Side-chain replacements in a minibinder for an anti-sigma F factor antagonist

The target is the anti-sigma F factor antagonist from Heliobacteriaceae, a member of a protein family that helps regulate bacterial sporulation. Its binding site is a mostly helical surface that mixes hydrophobic side chains with serines, glycines and positively charged residues.

Target sequence: MDIDRNGNALVVRLQGEIDLCAAEALRPRLDKEIERQKAKHLVFNLRGVDFIDSSGIGFILGRYKRVKALGGKVALAGPTRSVHRIIELSGMYKLMEGYANEVEALRALEGGKTG

Starting minibinder, 69 residues: EPPFFESLDDIYEFVGRVAAHFGLDGEAVAEQLRRLGPRGAREAIREKFPHNPDAVDFMVDDVEALENQ

Backbone model:
């Protein structure tokens, strides 16, 4: 997991399978960085993610809830075809916008402010 | 805190979709939650996702917020 600040957004670059073990390891690290960096928005860069199970969905939802409570938005960037379908079928696109890549997500969060 | 969805039906449908990702019958889950009402639905959500505290926390809080509208 790689975490960078870009303007008003925190970019989290994930890789591999986002399952129960990954969620348990990643949650405290990401929550600490969200608190420390005080960035308003969050981008999940999913380019390197091969699979997400229900624990991975929960991990994303938990960070969405945290960021939303602080008045920010969460963007999902660069999912593979299979991960895109998981996000679509689980209904998460009703909560979060998807973008083709990290650059498009960052532009939308900074340029539009609303979306 | 405002809810994430607009209605109890919306959050129950969302829970059903997440449950379906695990191979459960998502429509049946949503209907069960509707029949139980908000208090029973919160309990059932905890039972359906025993190892997913983030999802449970999100779903239960939204049901509670919508119940209090």
């Amino acid at each position: 997991m790689d975490i960078d600040r870009n303007g008003n957004a925190l970019v989290v670059r994930l890789q591999g399978e986002i399952d129960l073990c990954a969620a348990e390891a990643l949650r405290p690290r990401l929550d600490k960085e969200i608190e420390r960096q005080k960035a308003k928005h969050l981008v999940f860069n999913l380019r390197g993610v091969d699979f997400i199970d229900s624990s991975g969905i929960g991990f994303i939802l938990g960070r969405y809830k945290r960021v939303k409570a602080l008045g920010g938005k969460v963007a999902l960037a660069g999912p593979t075809r299979s991960v895109h379908r998981i996000i679509e079928l689980s209904g998460m696109y009703k909560l979060m916008e998807g973008y083709a890549n990290e650059v498009e997500a960052l532009r939308a969060l900074e340029g539009g402010k609303t979306g | 805190e405002p809810p994430f969805f607009e209605s109890l039906d919306d959050i129950y449908e969302f829970v059903g979709r997440v449950a379906a990702h695990f191979g459960l019958d998502g429509e049946a889950v949503a209907e069960q939650l509707r029949r139980l009402g908000p208090r029973g639905a919160r309990e059932a959500i905890r039972e359906k996702f025993p190892h997913n505290p983030d999802a449970v926390d999100f779903m239960v809080d939204d049901v509670e917020a919508l119940e209090n509208q």

Most of the site comes from two stretches of the target, Asp53 to Lys68 and Ile86 to Leu95, with Arg27 also contributing. The binder meets them with its N-terminal loop, helix 1, helix 4 and the loop leading into helix 4. All structures and binding effects described here are computed predictions rather than measurements.

Variant 1. The F4L variant is built from the starting design, and it is predicted to be much the weaker binder. Phe4, in the binder's N-terminal loop, rests against target Tyr64, Lys65 and Lys68. Leucine keeps Tyr64 and Lys68 but loses Lys65. A flat ring probably covers the tyrosine and the lysines' hydrocarbon stems better than a smaller, branched side chain does. Phe4 stays.

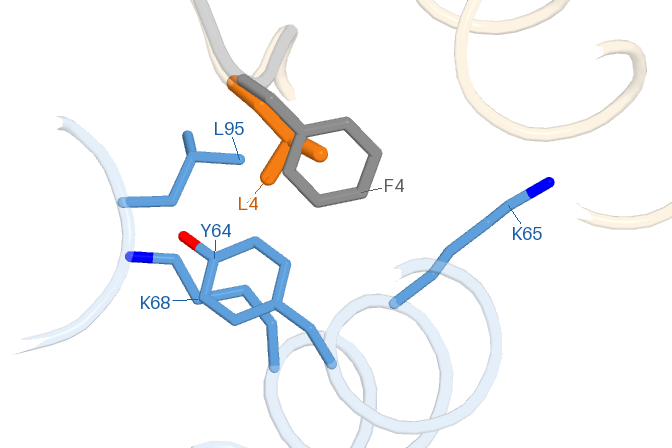
F4L near target Tyr64, Lys65 and Lys68, with the old side chain in gray, the new one in orange and target residues in blue. In every panel, a dashed line is a polar contact in that particular model; the discussion ignores those that don't recur across predictions.

Variant 2. At the binder's N-terminus, E1S strengthens predicted binding. Glu1 only grazes target Ala69, and serine makes no lasting contact with the target. The replacement removes a negative charge from the end of a loop, but the contacts do not explain the gain. This becomes the best design so far, and Ser1 is carried forward.

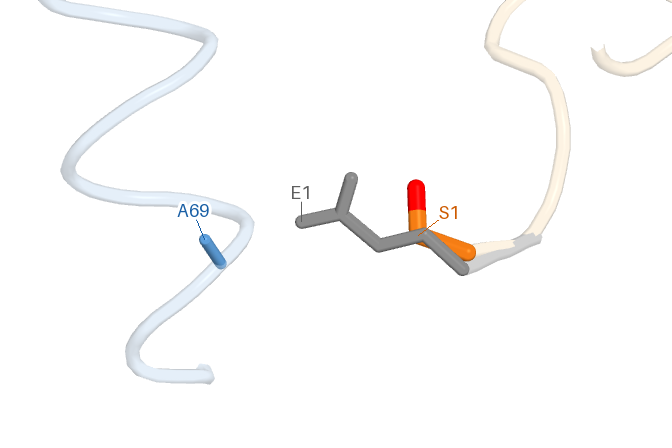
E1S shown with target Ala69.

Variant 3. Consider D61I, which badly hurts predicted binding. Asp61, on binder helix 4, lies against target Lys65 and forms a salt bridge with it, a close pairing of opposite charges. With isoleucine, the binder cannot be placed reliably on the target, so there are no new contacts to interpret. The likely cost is that a hydrocarbon side chain cannot answer the lysine's charge. Asp61 is kept.

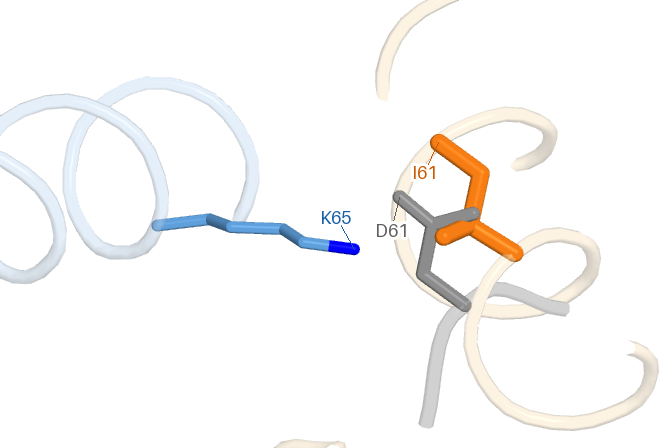
D61I shown with target Lys65.

Variant 4. Relative to the best design so far, which now contains Ser1, F4L makes a far poorer predicted binder. Leucine again touches target Tyr64 and Lys68 and misses Lys65. In addition, binder Asp57 trades its salt bridge to target Lys65 for a backbone hydrogen bond. A large loss in both backgrounds supports the inference that the ring matters, and Phe4 remains.

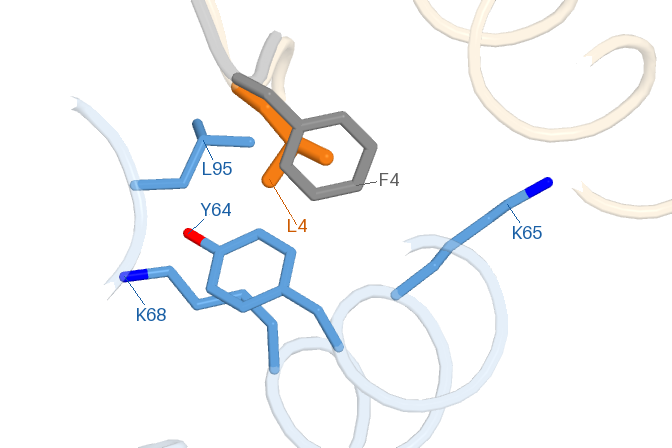
F4L with target Tyr64, Lys65, Lys68 and Leu95.

Variant 5. Checked computationally, R17F looks like a major downgrade. Arg17, on binder helix 1, contacts target Leu89 and Ser90 while sitting near another positive charge, target Lys94. Removing that repulsion might seem helpful, yet the phenylalanine variant has no dependable bound arrangement. A flexible side chain with a polar tip may suit this spot better than a rigid ring. Arg17 stays.

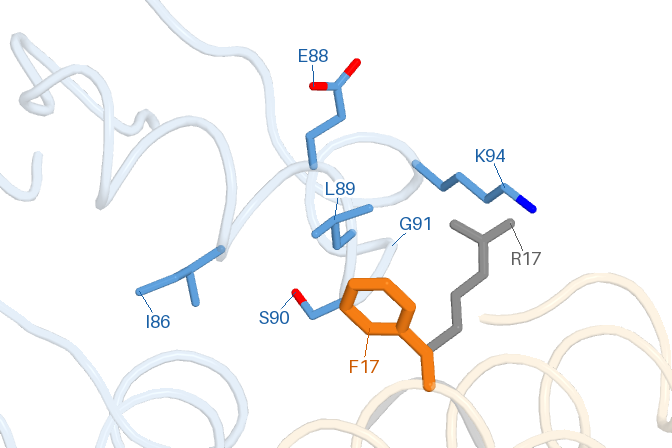
R17F, laid onto the earlier design's pose, near target Leu89, Ser90 and Lys94.

Variant 6. Following F22Q, modelled binding is sharply reduced. Phe22, on binder helix 1, leans on target Ser54. Glutamine could in principle hydrogen-bond to a serine, but this variant's placement is too uncertain to show any such contact. A long polar side chain may be costly to accommodate here, and the replacement is dropped.

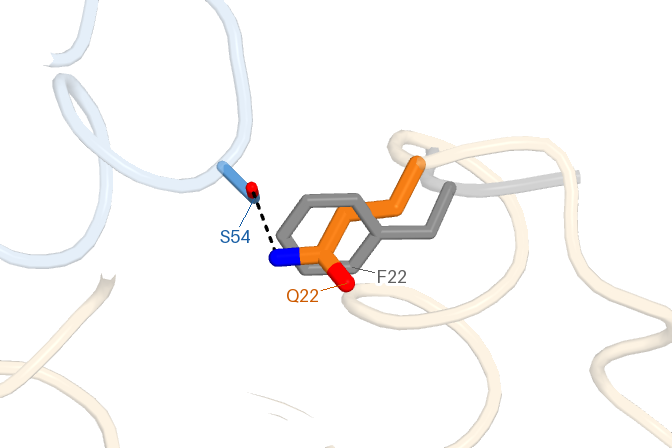
F22Q shown with target Ser54.

Variant 7. Built from the best design so far, the F14H variant is expected to bind far more weakly. Phe14, on binder helix 1, nestles among target Leu61, Ser90, Gly91 and Leu95. Histidine keeps a ring but gives no trustworthy model of the complex. Its polar nitrogens are probably a poor match for the leucines, since shielding polar atoms from water is costly without hydrogen-bond partners. Phe14 is retained.

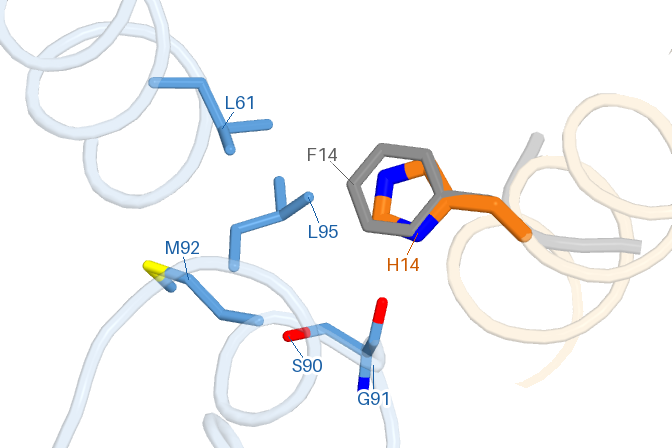
F14H among target Leu61, Ser90, Gly91, Met92 and Leu95.

Variant 8. On binder helix 1, V18K greatly weakens predicted binding. Valine makes a hydrophobic contact with target Ile57, whereas the lysine variant finds no well-defined position on the target. Putting a long, charged side chain in place of a compact, nonpolar one plausibly disrupts both fit and chemistry. Val18 stays.

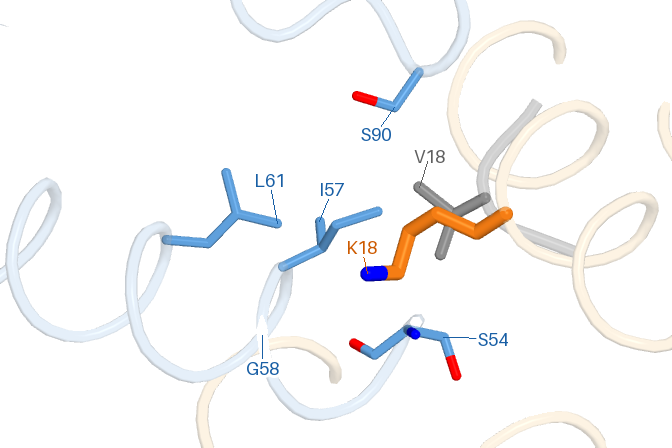
V18K, superimposed on the earlier design's pose, near target Ser54, Ile57 and Leu61.

Variant 9. Now take N52D, which hurts computed binding severely. Asn52, in the loop before binder helix 4, hydrogen-bonds to the backbone of target Ser54. With aspartate, the binding geometry is uncertain. The two side chains have almost the same shape, but aspartate lacks the amide's hydrogen-bond donor and adds a negative charge close in sequence to binder Asp54. Either difference could be responsible, and Asn52 is kept.

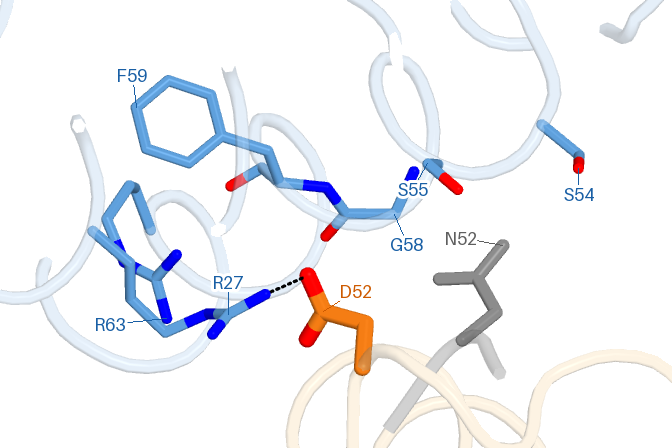
N52D with target Arg27, Ser54, Ser55 and Gly58.

Variant 10. Compared with the best design so far, F5Y makes a much poorer binder in the predictions. Phe5, in the binder's N-terminal loop, touches target Lys94 and Leu95. Tyrosine retains only Leu95, and binder Arg17 also loses its contact with target Leu89. The added hydroxyl appears to disturb the fit along this stretch of the target, so Phe5 remains.

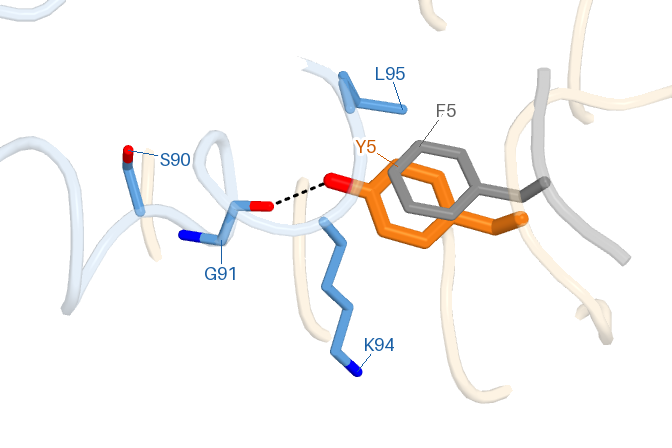
F5Y near target Ser90, Gly91, Lys94 and Leu95.

Variant 11. In silico, F58W looks like a steep downgrade. Phe58, on binder helix 4, sits against target Leu61, Tyr64 and Leu95, sharing both leucines with binder Phe14. The tryptophan variant yields no convincing docked structure. Its larger double ring may not fit the space that phenylalanine occupies, and it is set aside.

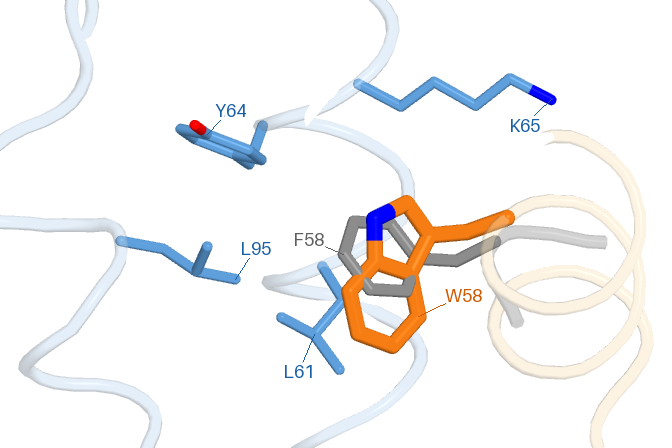
F58W among target Leu61, Tyr64, Lys65 and Leu95.

Variant 12. Following F58Y, predicted binding is greatly reduced. Tyrosine preserves the ring that meets target Leu61, Tyr64 and Leu95, yet the complex can no longer be modelled with confidence. The hydroxyl needs both room and a hydrogen-bond partner, and this hydrophobic patch may offer neither. Phe58 stays.

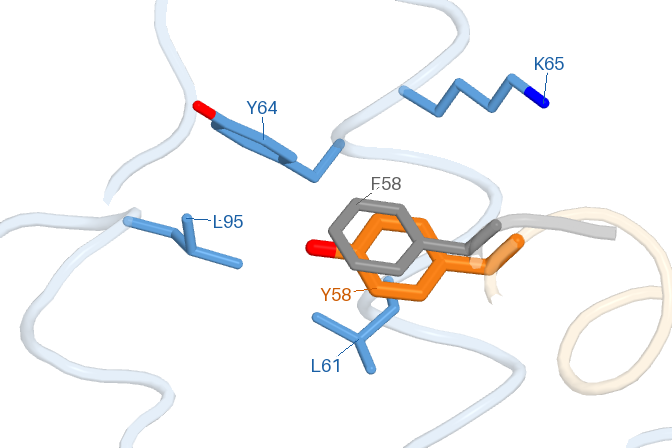
F58Y with target Leu61, Tyr64, Lys65 and Leu95.

Variant 13. The D54G variant, made from the best design so far, is by far the weaker predicted binder. Asp54, on binder helix 4, forms salt bridges with target Arg27 and Arg63 and lies close against target Gly58, Phe59 and Gly62. The glycine variant has no reliable placement. Losing the charge pairing is the simplest explanation, although glycine may also loosen the helix. Asp54 is retained.

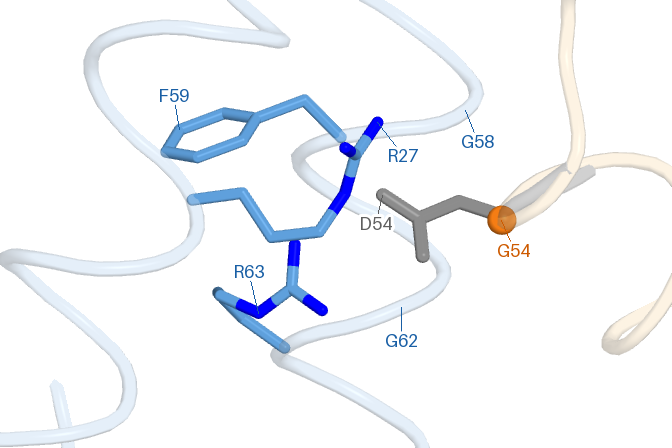
D54G, laid onto the earlier design's pose, with target Arg27, Gly58, Phe59, Gly62 and Arg63.

Variant 14. Back on binder helix 1, R17T weakens modelled binding by a wide margin. Arginine reaches target Leu89 and Ser90, while the threonine variant's contacts cannot be established. Threonine is polar, but it is short and less suited to helices. Together with R17F, this suggests that arginine's reach and flexibility outweigh any repulsion from target Lys94. Arg17 is kept.

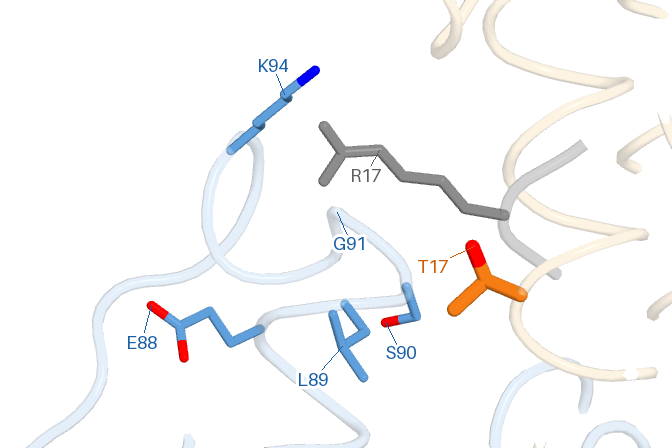
R17T near target Glu88, Leu89, Ser90 and Lys94.

Variant 15. Turn to F58L, which does serious harm to predicted binding. Leucine is hydrophobic, but it gives no dependable structure to compare with phenylalanine's contacts on target Leu61, Tyr64 and Leu95. Larger, more polar and smaller side chains all fare badly here, which suggests that the patch is closely matched to a plain phenyl ring. Phe58 remains.

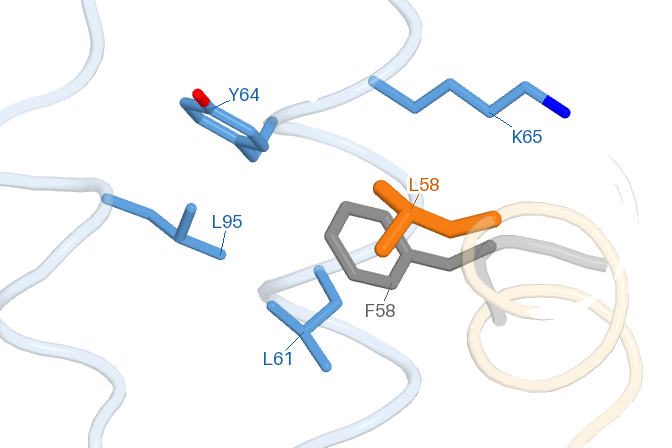
F58L beside target Leu61, Tyr64, Lys65 and Leu95.

Variant 16. Against the best design so far, F14M makes a far poorer computed binder. Methionine leaves the binder's position unresolved, whereas phenylalanine covers target Leu61, Ser90, Gly91 and Leu95. Histidine offers a ring with polarity, and methionine offers hydrophobicity without a ring. The position probably needs a side chain that is both flat and nonpolar, and Phe14 stays.

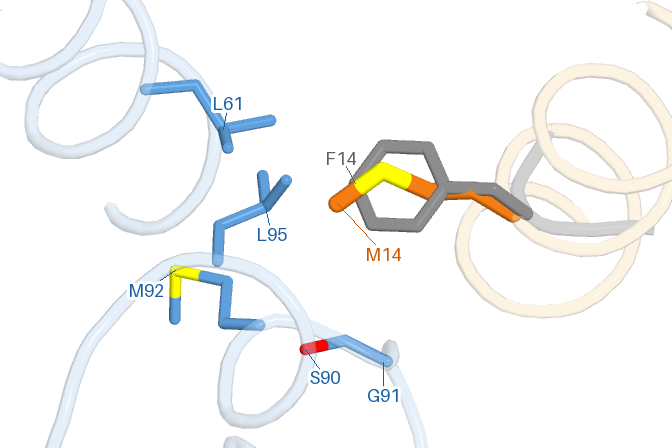
F14M with target Leu61, Ser90, Gly91, Met92 and Leu95.

Variant 17. Assessed by computation, H21I looks like an upgrade. Before the replacement, His21 on binder helix 1 contacts target Ser54, Ile57 and Ile86. Isoleucine keeps Ile86 and exchanges the others for target Asp53 and Ser90. A branched, nonpolar side chain plausibly suits the surface around target Ile86 better than a polar ring does. Ile21 joins Ser1 in the best design so far.

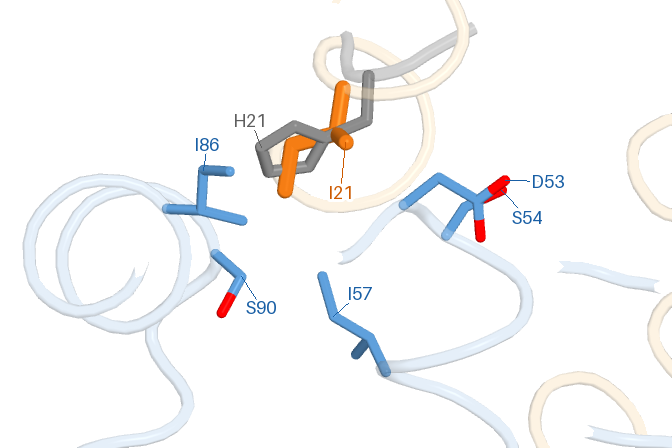
H21I among target Asp53, Ser54, Ile57, Ile86 and Ser90.

Variant 18. Following F22A, predicted binding is enhanced. Phenylalanine rests on target Ser54 and alanine only brushes it, but the neighboring binder residue, Ile21, now gains contact with that serine. Removing the ring may let helix 1 settle more favorably. Unlike glutamine, alanine is small and nonpolar, which could explain their opposite outcomes. However, F22Q is tested beside His21 and F22A beside Ile21, so the comparison is not clean. Ala22 is carried forward.

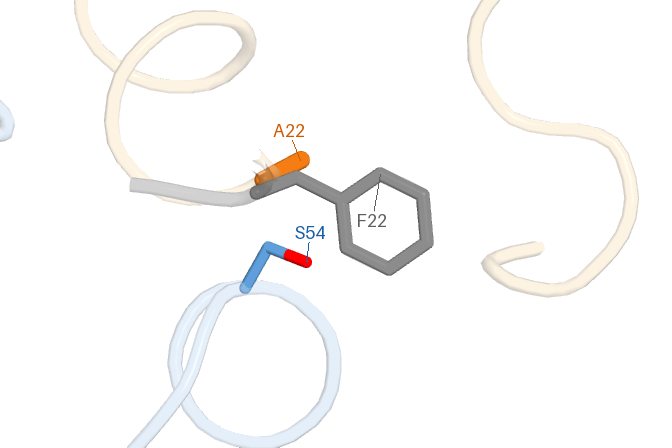
F22A shown with target Ser54.

The best design overall carries E1S, H21I and F22A. It is predicted to bind far better than the starting design, and its interface is modelled with confidence.

Final sequence: SPPFFESLDDIYEFVGRVAAIAGLDGEAVAEQLRRLGPRGAREAIREKFPHNPDAVDFMVDDVEALENQ

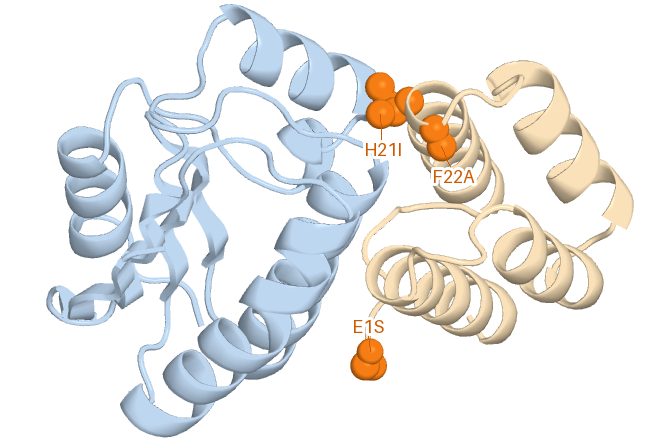
The whole final complex, with the target in pale blue, the binder in pale orange and the side chains changed by E1S, H21I and F22A as orange spheres.

For this target, the predictions favor an interface built on phenylalanine rings. Binder Phe14 and Phe58 share the hydrophobic patch at target Leu61 and Leu95. Binder Phe4 covers target Tyr64, Lys65 and Lys68, while binder Phe5 covers target Lys94 and Leu95. Every replacement tried at these positions, however conservative, carries a large predicted cost.

Around those rings, the predictions favor specific polar partners. Acidic side chains on helix 4 meet the target's positive charges: binder Asp54 pairs with target Arg27 and Arg63, and binder Asp61 and the untested Asp57 pair with target Lys65. Binder Asn52 supplies a neutral amide for the backbone of target Ser54. Binder Arg17, despite the like charge nearby, hydrogen-bonds to the backbone of target Leu89 in the final model.

Along helix 1, the predictions favor modest nonpolar side chains, with valine at binder position 18, isoleucine at 21 and, beside that isoleucine, alanine at 22. They also prefer serine to glutamate at position 1, for no evident interface reason. They argue against reshaping the four key rings, removing the salt-bridging aspartates, replacing Arg17 merely to relieve repulsion, and introducing charge at positions 18 or 52 or a long polar side chain at 22.